# Side-chain replacements in a minibinder against a DDT domain-containing protein

The target is a DDT domain-containing protein from Euteleosteomorpha, possibly just one domain of it: MLMKAVEARKKAEERERLRQEKRDEKRLNKERKLELRRLELEIARELKKPNEDMCLADHKPLPEFSRIPGLILPGGAVSDCLMLMQFLRGFGKVLGFDVGVDVPTLGMLQEGLLNVGDSMGHVQDLLVRLLSLAVCDPGLPPGHKTKTMLGDHLTNVGINRDNVSEVLQMYMGAHCGQTDLAELALSLKTKAFQAHTPTQKASILGFLANELACSKSVVR

The starting design is an 85-residue minibinder: GEDEFDIEFVRELPQGRRLYRVSNPEYVFFLILSMNEDGNLILRLFDEDGRTVLNLEIPGPPVSLPTLLEGVKGFAAEFARLRRR

The two are predicted to dock like this:
Amino acid sequence: MLMKAVEARKKAEERERLRQEKRDEKRLNKERKLELRRLELEIARELKKPNEDMCLADHKPLPEFSRIPGLILPGGAVSDCLMLMQFLRGFGKVLGFDVGVDVPTLGMLQEGLLNVGDSMGHVQDLLVRLLSLAVCDPGLPPGHKTKTMLGDHLTNVGINRDNVSEVLQMYMGAHCGQTDLAELALSLKTKAFQAHTPTQKASILGFLANELACSKSVVR
Amino acid sequence: GEDEFDIEFVRELPQGRRLYRVSNPEYVFFLILSMNEDGNLILRLFDEDGRTVLNLEIPGPPVSLPTLLEGVKGFAAEFARLRRR
Repeated sequence: MLMKAVEARKKAEERERLRQEKRDEKRLNKERKLELRRLELEIARELKKPNEDMCLADHKPLPEFSRIPGLILPGGAVSDCLMLMQFLRGFGKVLGFDVGVDVPTLGMLQEGLLNVGDSMGHVQDLLVRLLSLAVCDPGLPPGHKTKTMLGDHLTNVGINRDNVSEVLQMYMGAHCGQTDLAELALSLKTKAFQAHTPTQKASILGFLANELACSKSVVR
Repeated sequence: GEDEFDIEFVRELPQGRRLYRVSNPEYVFFLILSMNEDGNLILRLFDEDGRTVLNLEIPGPPVSLPTLLEGVKGFAAEFARLRRR
């Protein structure tokens, strides 16, 4: 009887101590973030001043970092990966993603775009998910075919790894005919998504992120 | 093309952070690179008004720094293209 009350009080005191430690850490992190923000804005404002010495005045070489081991994507593919990651971090929750779990790392995207291991499947699943959202909103423009080869409407077909390339071809064919992506969209008629180069696959994912960024669910 | 951006190192900031200018004739962005205590790379890009347009923590060893900076240039070019509309 008394022993249970003493144990309950000890547990309550330990929980409160841990809560106080968390509050202290959050307060210090918030203060540090505000100071860093102020410093960054001051520096950005200073760098907006006219560049009287655009030539040679800043002759310092880039600092060397330690070599970072890993697979190397071309820079254009990296830009699309950064776009996708930022989009999912900013708007993923509105679209039904769990941002803490579902936002890929750059390393996972790199491996998946190079068709390596389990990361290949993770990129396929991400494609399926993004495309499933895009066919519903924004969807296809008026006057475009909305049924698959088997006769299923795009919004009702269960998109999966086996049919994603067909649905993707239909979506991109409708949106990309007069754009830099027109040839990539046509290639999907003869090549599955996974058979494309890492740069081409990154462009497709970036394109879908941009489509969803303009969707009614995100724009509102 | 004419939307091509250049990236140049500006200076080191306190606590080992690095400031880069990412620009073309029409637009200027500022990139602050840092590394947190866990060894994750922090990537923050600001537009000319000081608004944050990219803010990512990149865990693990994903790519080389030159490749990452090329990616940031591409991101800035695409962001500027979309903003022009």

The site spans a helical stretch of the target from R32 to K48, a largely looped segment around K60 to S66, and further helical surfaces that include L82, Q86 and L106. All structures and effects here come from comparing computer models, and none is measured.

## Round 1: Q15G

Binder Q15 sits in a loop and has no steady contact with the target. What happens if it becomes glycine?

Prediction: Binding is about the same, and the starting design remains the current lead. G15 grazes target H59 and K60 as the pose shifts. Binder V63 gains packing on target L71, while binder L56 loses it on target Q86.

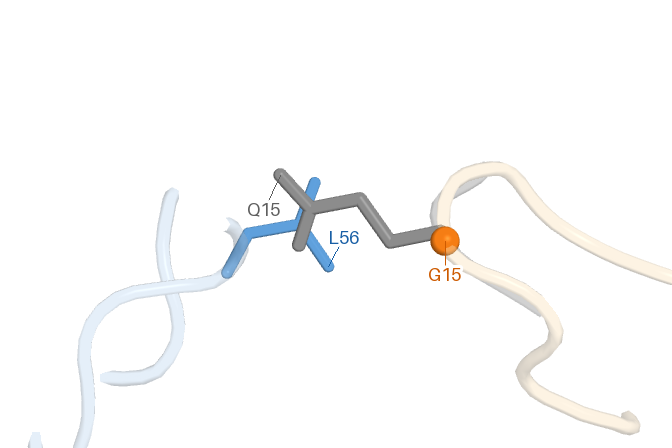
Q15G near target L56, with the old binder overlaid on the new pose; close-ups show the old side chain gray, the new one orange and target residues blue. Each close-up shows one of several predicted models, with close polar atoms joined by dashes; some don't hold up in repeat predictions, and the text doesn't count them.

## Round 2: L54M

Binder L54, on strand 5, packs against target Q86. How does methionine compare?

Prediction: The variant is predicted to bind far more tightly and becomes the current lead. The pose shifts, and M54 packs on target L82. Its longer, more flexible side chain may settle better against this helix.

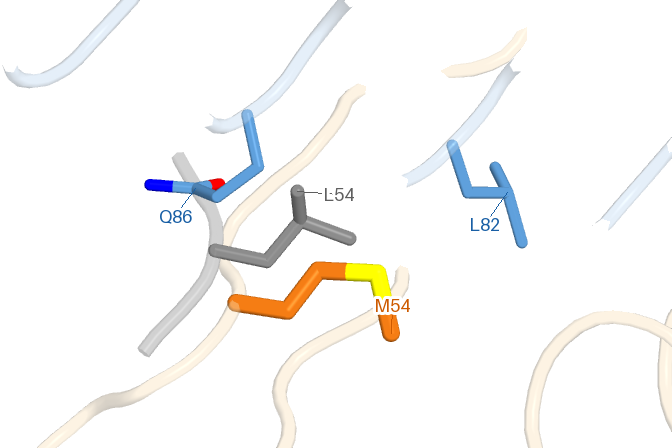
L54M with target L82 and Q86.

## Round 3: R11Y

On strand 1, binder R11 just brushes target E46. What does tyrosine do here?

Prediction: It is predicted to diminish binding and is dropped. Y11 finds no steady contact, although binder E37 gains a backbone hydrogen bond to target K60. Arginine's positive charge may suit the acidic E46 better than a neutral ring does.

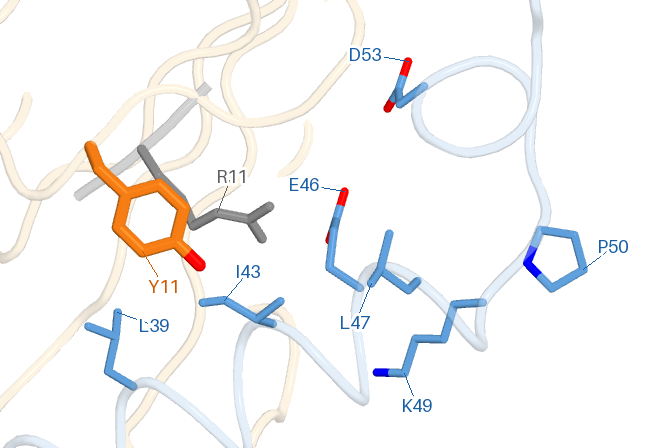
R11Y with target residues including I43, E46 and L47.

## Round 4: M35V

Binder M35, on strand 3, rests against target P63. What follows from changing it to valine?

Prediction: The predicted effect is strongly positive, so M35V joins L54M in the current lead. V35 packs on target K60 and L62 in a shifted pose. Binder P62 gains packing on target L106 and G107 and a backbone hydrogen bond to Q110, while binder P59 leaves target T105. Compact, strand-favoring valine may let the binder seat better along the target loop.

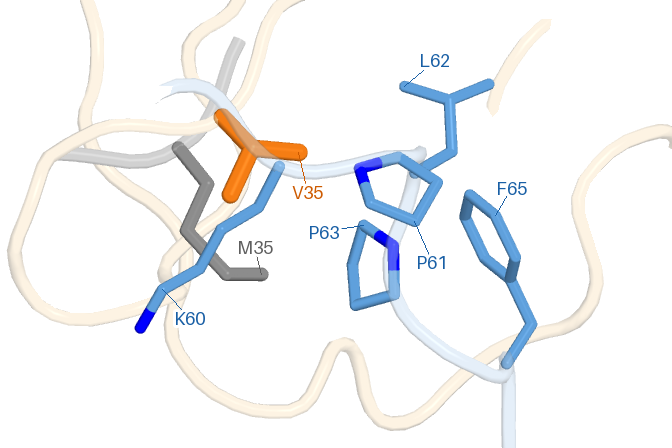
M35V with the target loop from K60 to F65.

## Round 5: N55D

Binder N55, on strand 5, hydrogen-bonds through its backbone to target Q86 and R89. Does aspartate change anything?

Prediction: The variant scores about level with the current lead, which stays. D55 keeps both bonds, as might be expected of backbone interactions. The pose shifts, costing binder R21 its salt bridge to target E40, and binder V28 and F30 their packing on target L36 and E40 respectively.

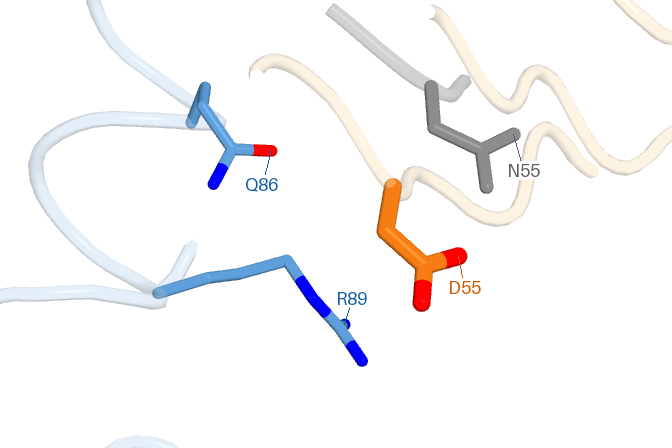
N55D with target Q86 and R89.

## Round 6: G39A

Binder G39, on strand 4, lightly touches target P63. What is the effect of adding a methyl group?

Prediction: The alanine variant is predicted to bind far more weakly and is set aside. The pose shifts, leaving A39 without steady contact. The contacts do not explain so large a loss, but the binder may need a backbone shape that glycine adopts more easily.

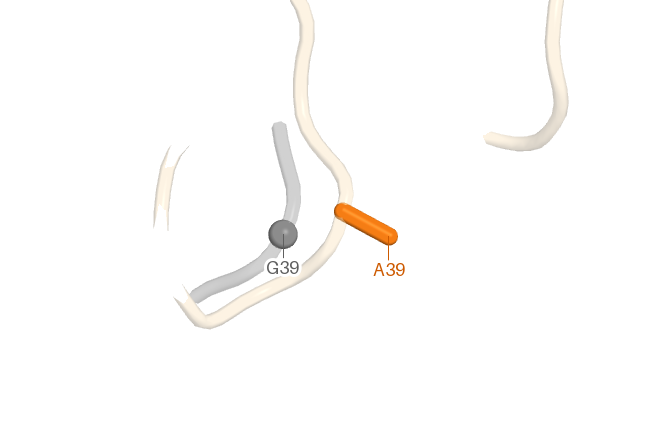
G39A, with the old binder overlaid on the new pose and no target residue near enough to draw.

## Round 7: P61F

Binder loop residue P61 packs on target P63 and F65 and forms a backbone-to-backbone hydrogen bond with S66. How does phenylalanine fare?

Prediction: Little changes, and the current lead keeps proline. F61 retains the packing but not the hydrogen bond, and binder P59 regains target T105. Either ring appears to suit this nonpolar patch.

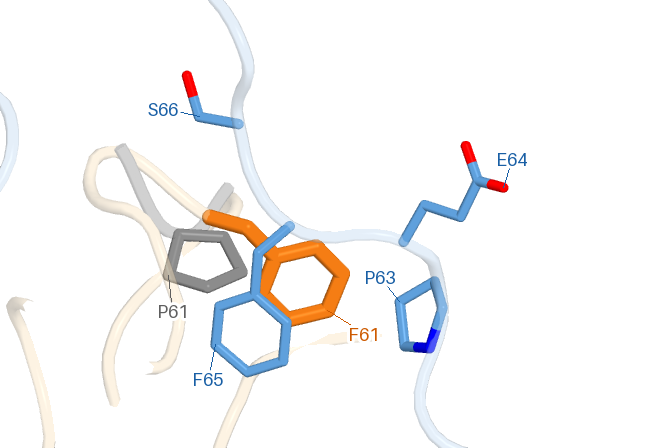
P61F with target P63, E64, F65 and S66.

## Round 8: L56H

Binder L56, on strand 5, packs against target L82, M85 and Q86. What if histidine takes its place?

Prediction: This scores below the current lead and is not kept. H56 still packs on target M85 and Q86, but trades packing on L82 for a hydrogen bond to its backbone. Binder L43 also loses target L82, while binder V35 gains target P63. A polar ring probably covers this greasy surface less well than leucine.

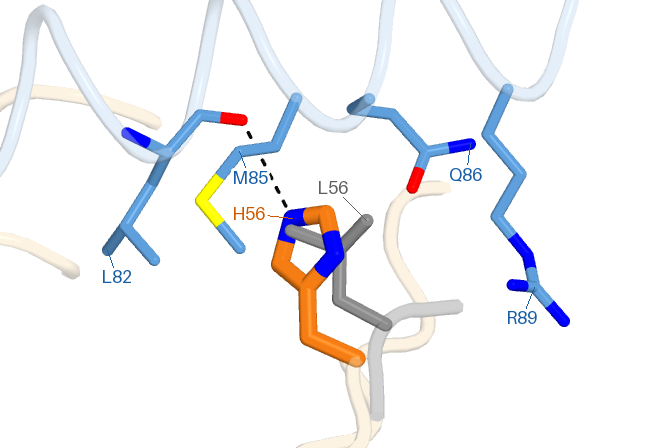
L56H with target L82, M85, Q86 and R89.

## Round 9: L65I

In the binder's helix, L65 leans on target F65. Does its isomer isoleucine behave differently?

Prediction: The predicted effect is neutral, so leucine stays. I65 packs on the same ring, which seems to accept either shape. The pose shifts, and binder V28 loses contact with target L36.

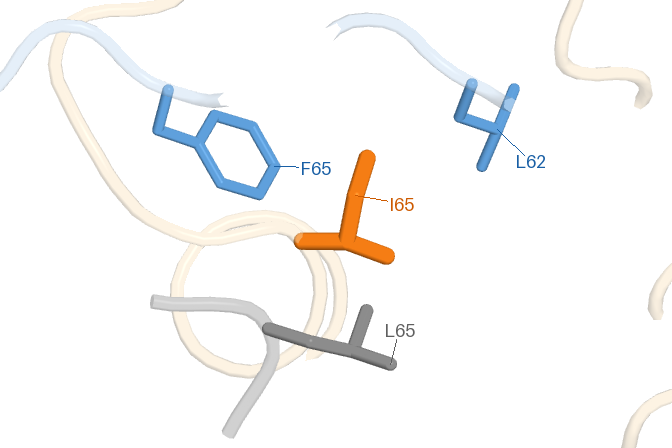
L65I with target L62 and F65.

## Round 10: D49N

Binder D49 lies in a loop that skims target L39. What comes of removing its charge with asparagine?

Prediction: Binding is essentially unchanged, as is the current lead. N49 skims L39 too, suggesting that charge matters little at this edge.

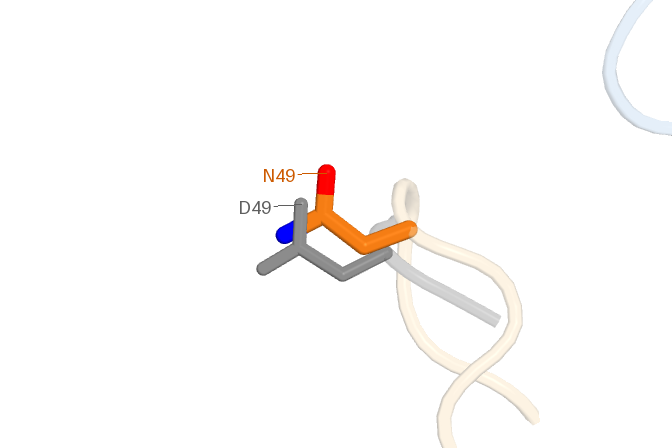
D49N, with no target residue close enough to show.

## Round 11: M54T

In the current lead's pose, binder M54 packs on target Q86. How does threonine perform there?

Prediction: The predicted effect is strongly negative, and methionine stays. The variant cannot be placed reliably on the target, so its contacts are unknown. Threonine is shorter and more polar than either methionine or leucine, and may lack the nonpolar reach this helix calls for.

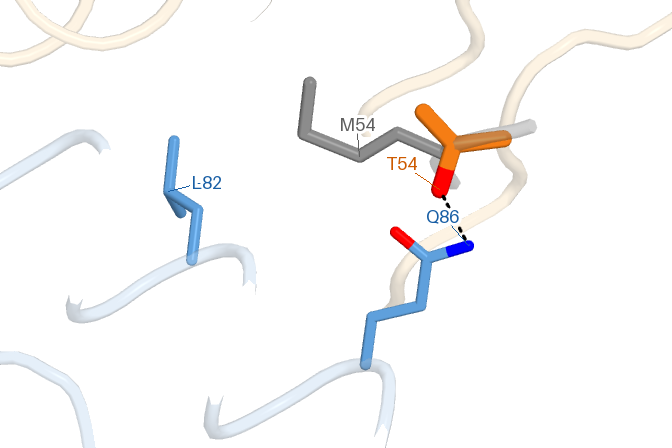
M54T with target L82 and Q86.

## Round 12: E48W

Binder loop residue E48 makes only glancing contact with target L39. What does a bulky tryptophan bring?

Prediction: It is predicted to leave binding much as it was and is not adopted. W48 makes no steady contact, so its large ring apparently goes unused.

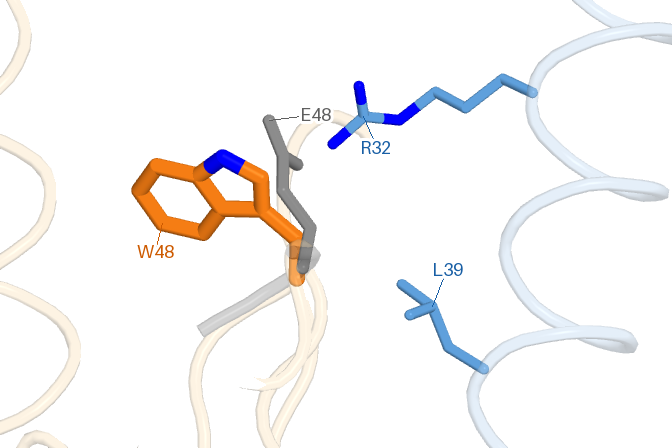
E48W with target R32 and L39.

## Round 13: V53I

Binder V53, on strand 5, grazes target Q86. Does the extra carbon of isoleucine matter?

Prediction: The two designs score about alike, and valine remains. I53 still only grazes Q86. The contacts of binder R21, V28 and F30 that vanish in round 5 disappear again, hinting that they are dispensable.

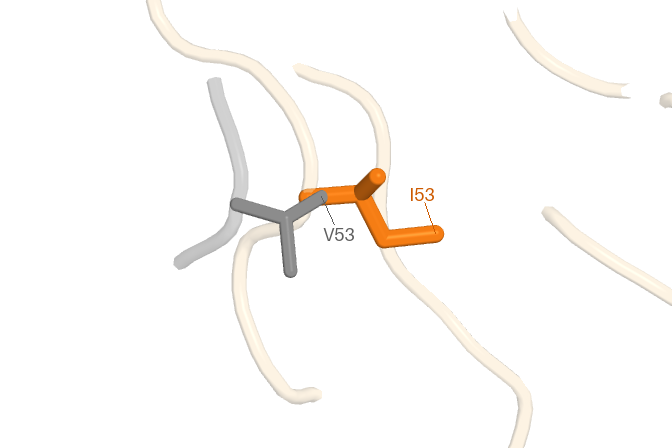
V53I, with no target residue within drawing range.

## Round 14: Q15D

In the current lead, binder Q15 brushes target L56, H59 and K60. What happens with a negatively charged aspartate?

Prediction: No appreciable change results, and glutamine is retained. D15 brushes only target H59. Together with round 1, this suggests a tolerant, peripheral position.

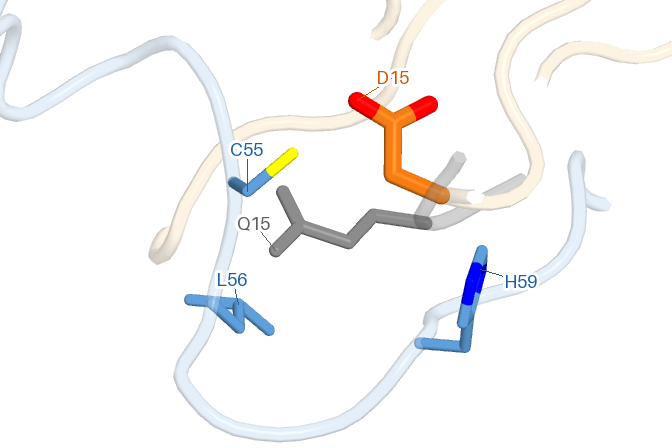
Q15D with target C55, L56 and H59.

## Round 15: G71V

Binder G71, in the helix, lightly touches target G75, V78, S79 and L82. What does valine do between these two helices?

Prediction: It is predicted to diminish binding sharply and is discarded. No trustworthy binding pose emerges. Glycine probably lets the helices approach closely, leaving no room for a branched side chain.

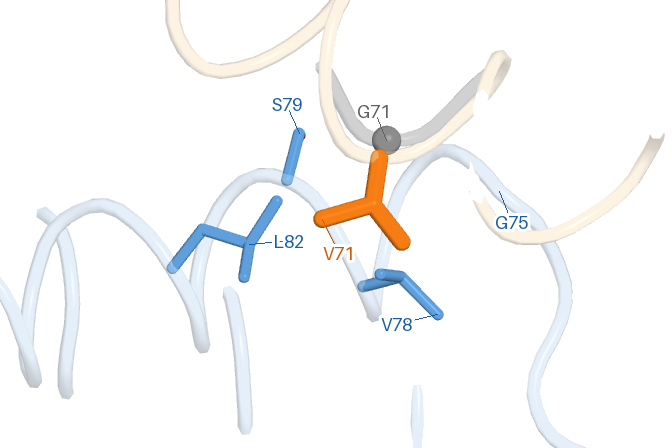
G71V overlaid on the earlier design's pose, with target G75, V78, S79 and L82.

## Round 16: D49E

Binder D49 sits at the fringe of target L39. How does the longer glutamate compare?

Prediction: The effect is negligible, and the current lead stands. E49 stays at the fringe, like asparagine in round 10. Binder E37 gains packing on target C55, while binder L43 loses it on target L82.

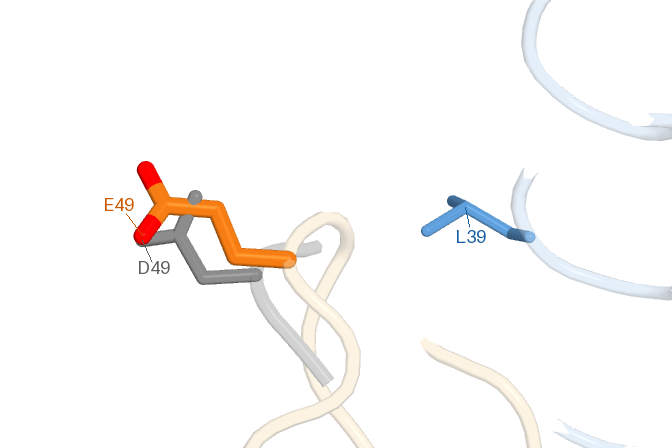
D49E with target L39.

## The resulting design

The best design carries M35V/L54M. It has a confidently modelled interface and is predicted to bind far more tightly than the start.

Its sequence is: GEDEFDIEFVRELPQGRRLYRVSNPEYVFFLILSVNEDGNLILRLFDEDGRTVMNLEIPGPPVSLPTLLEGVKGFAAEFARLRRR

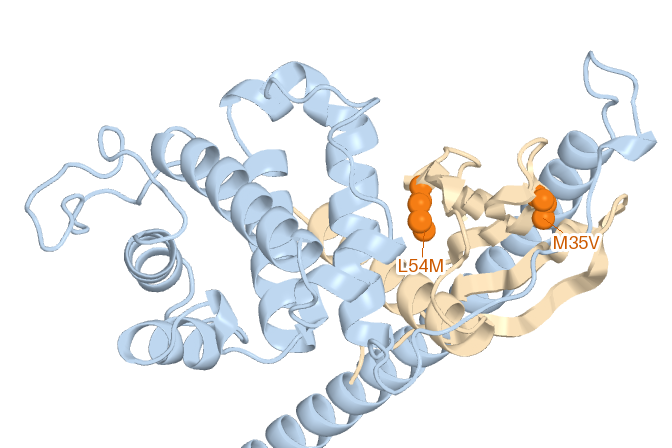
The whole final complex, with the target pale blue, the binder pale orange and the side chains at 35 and 54 as orange spheres.

## What this target wants

The predictions favor nonpolar packing on the target helix bearing L82, M85 and Q86. Binder position 54 does best with long, flexible methionine, and 56 prefers leucine to histidine. Binder L43 and F75 also cover this helix, though neither is varied.

Along the target loop from K60 to F65, the models favor compact valine at binder 35, and accept proline or phenylalanine at 61 and leucine or isoleucine at 65. Binder F30, I32 and F46 supply further, untested packing around target I43.

The predictions favor keeping glycine at binder 39 and 71 and arginine at 11. They argue against added bulk at those glycines, tyrosine at 11, and short or polar replacements at 54 and 56. The replacements tried at binder 15, 48, 49, 53 and 55 make little predicted difference.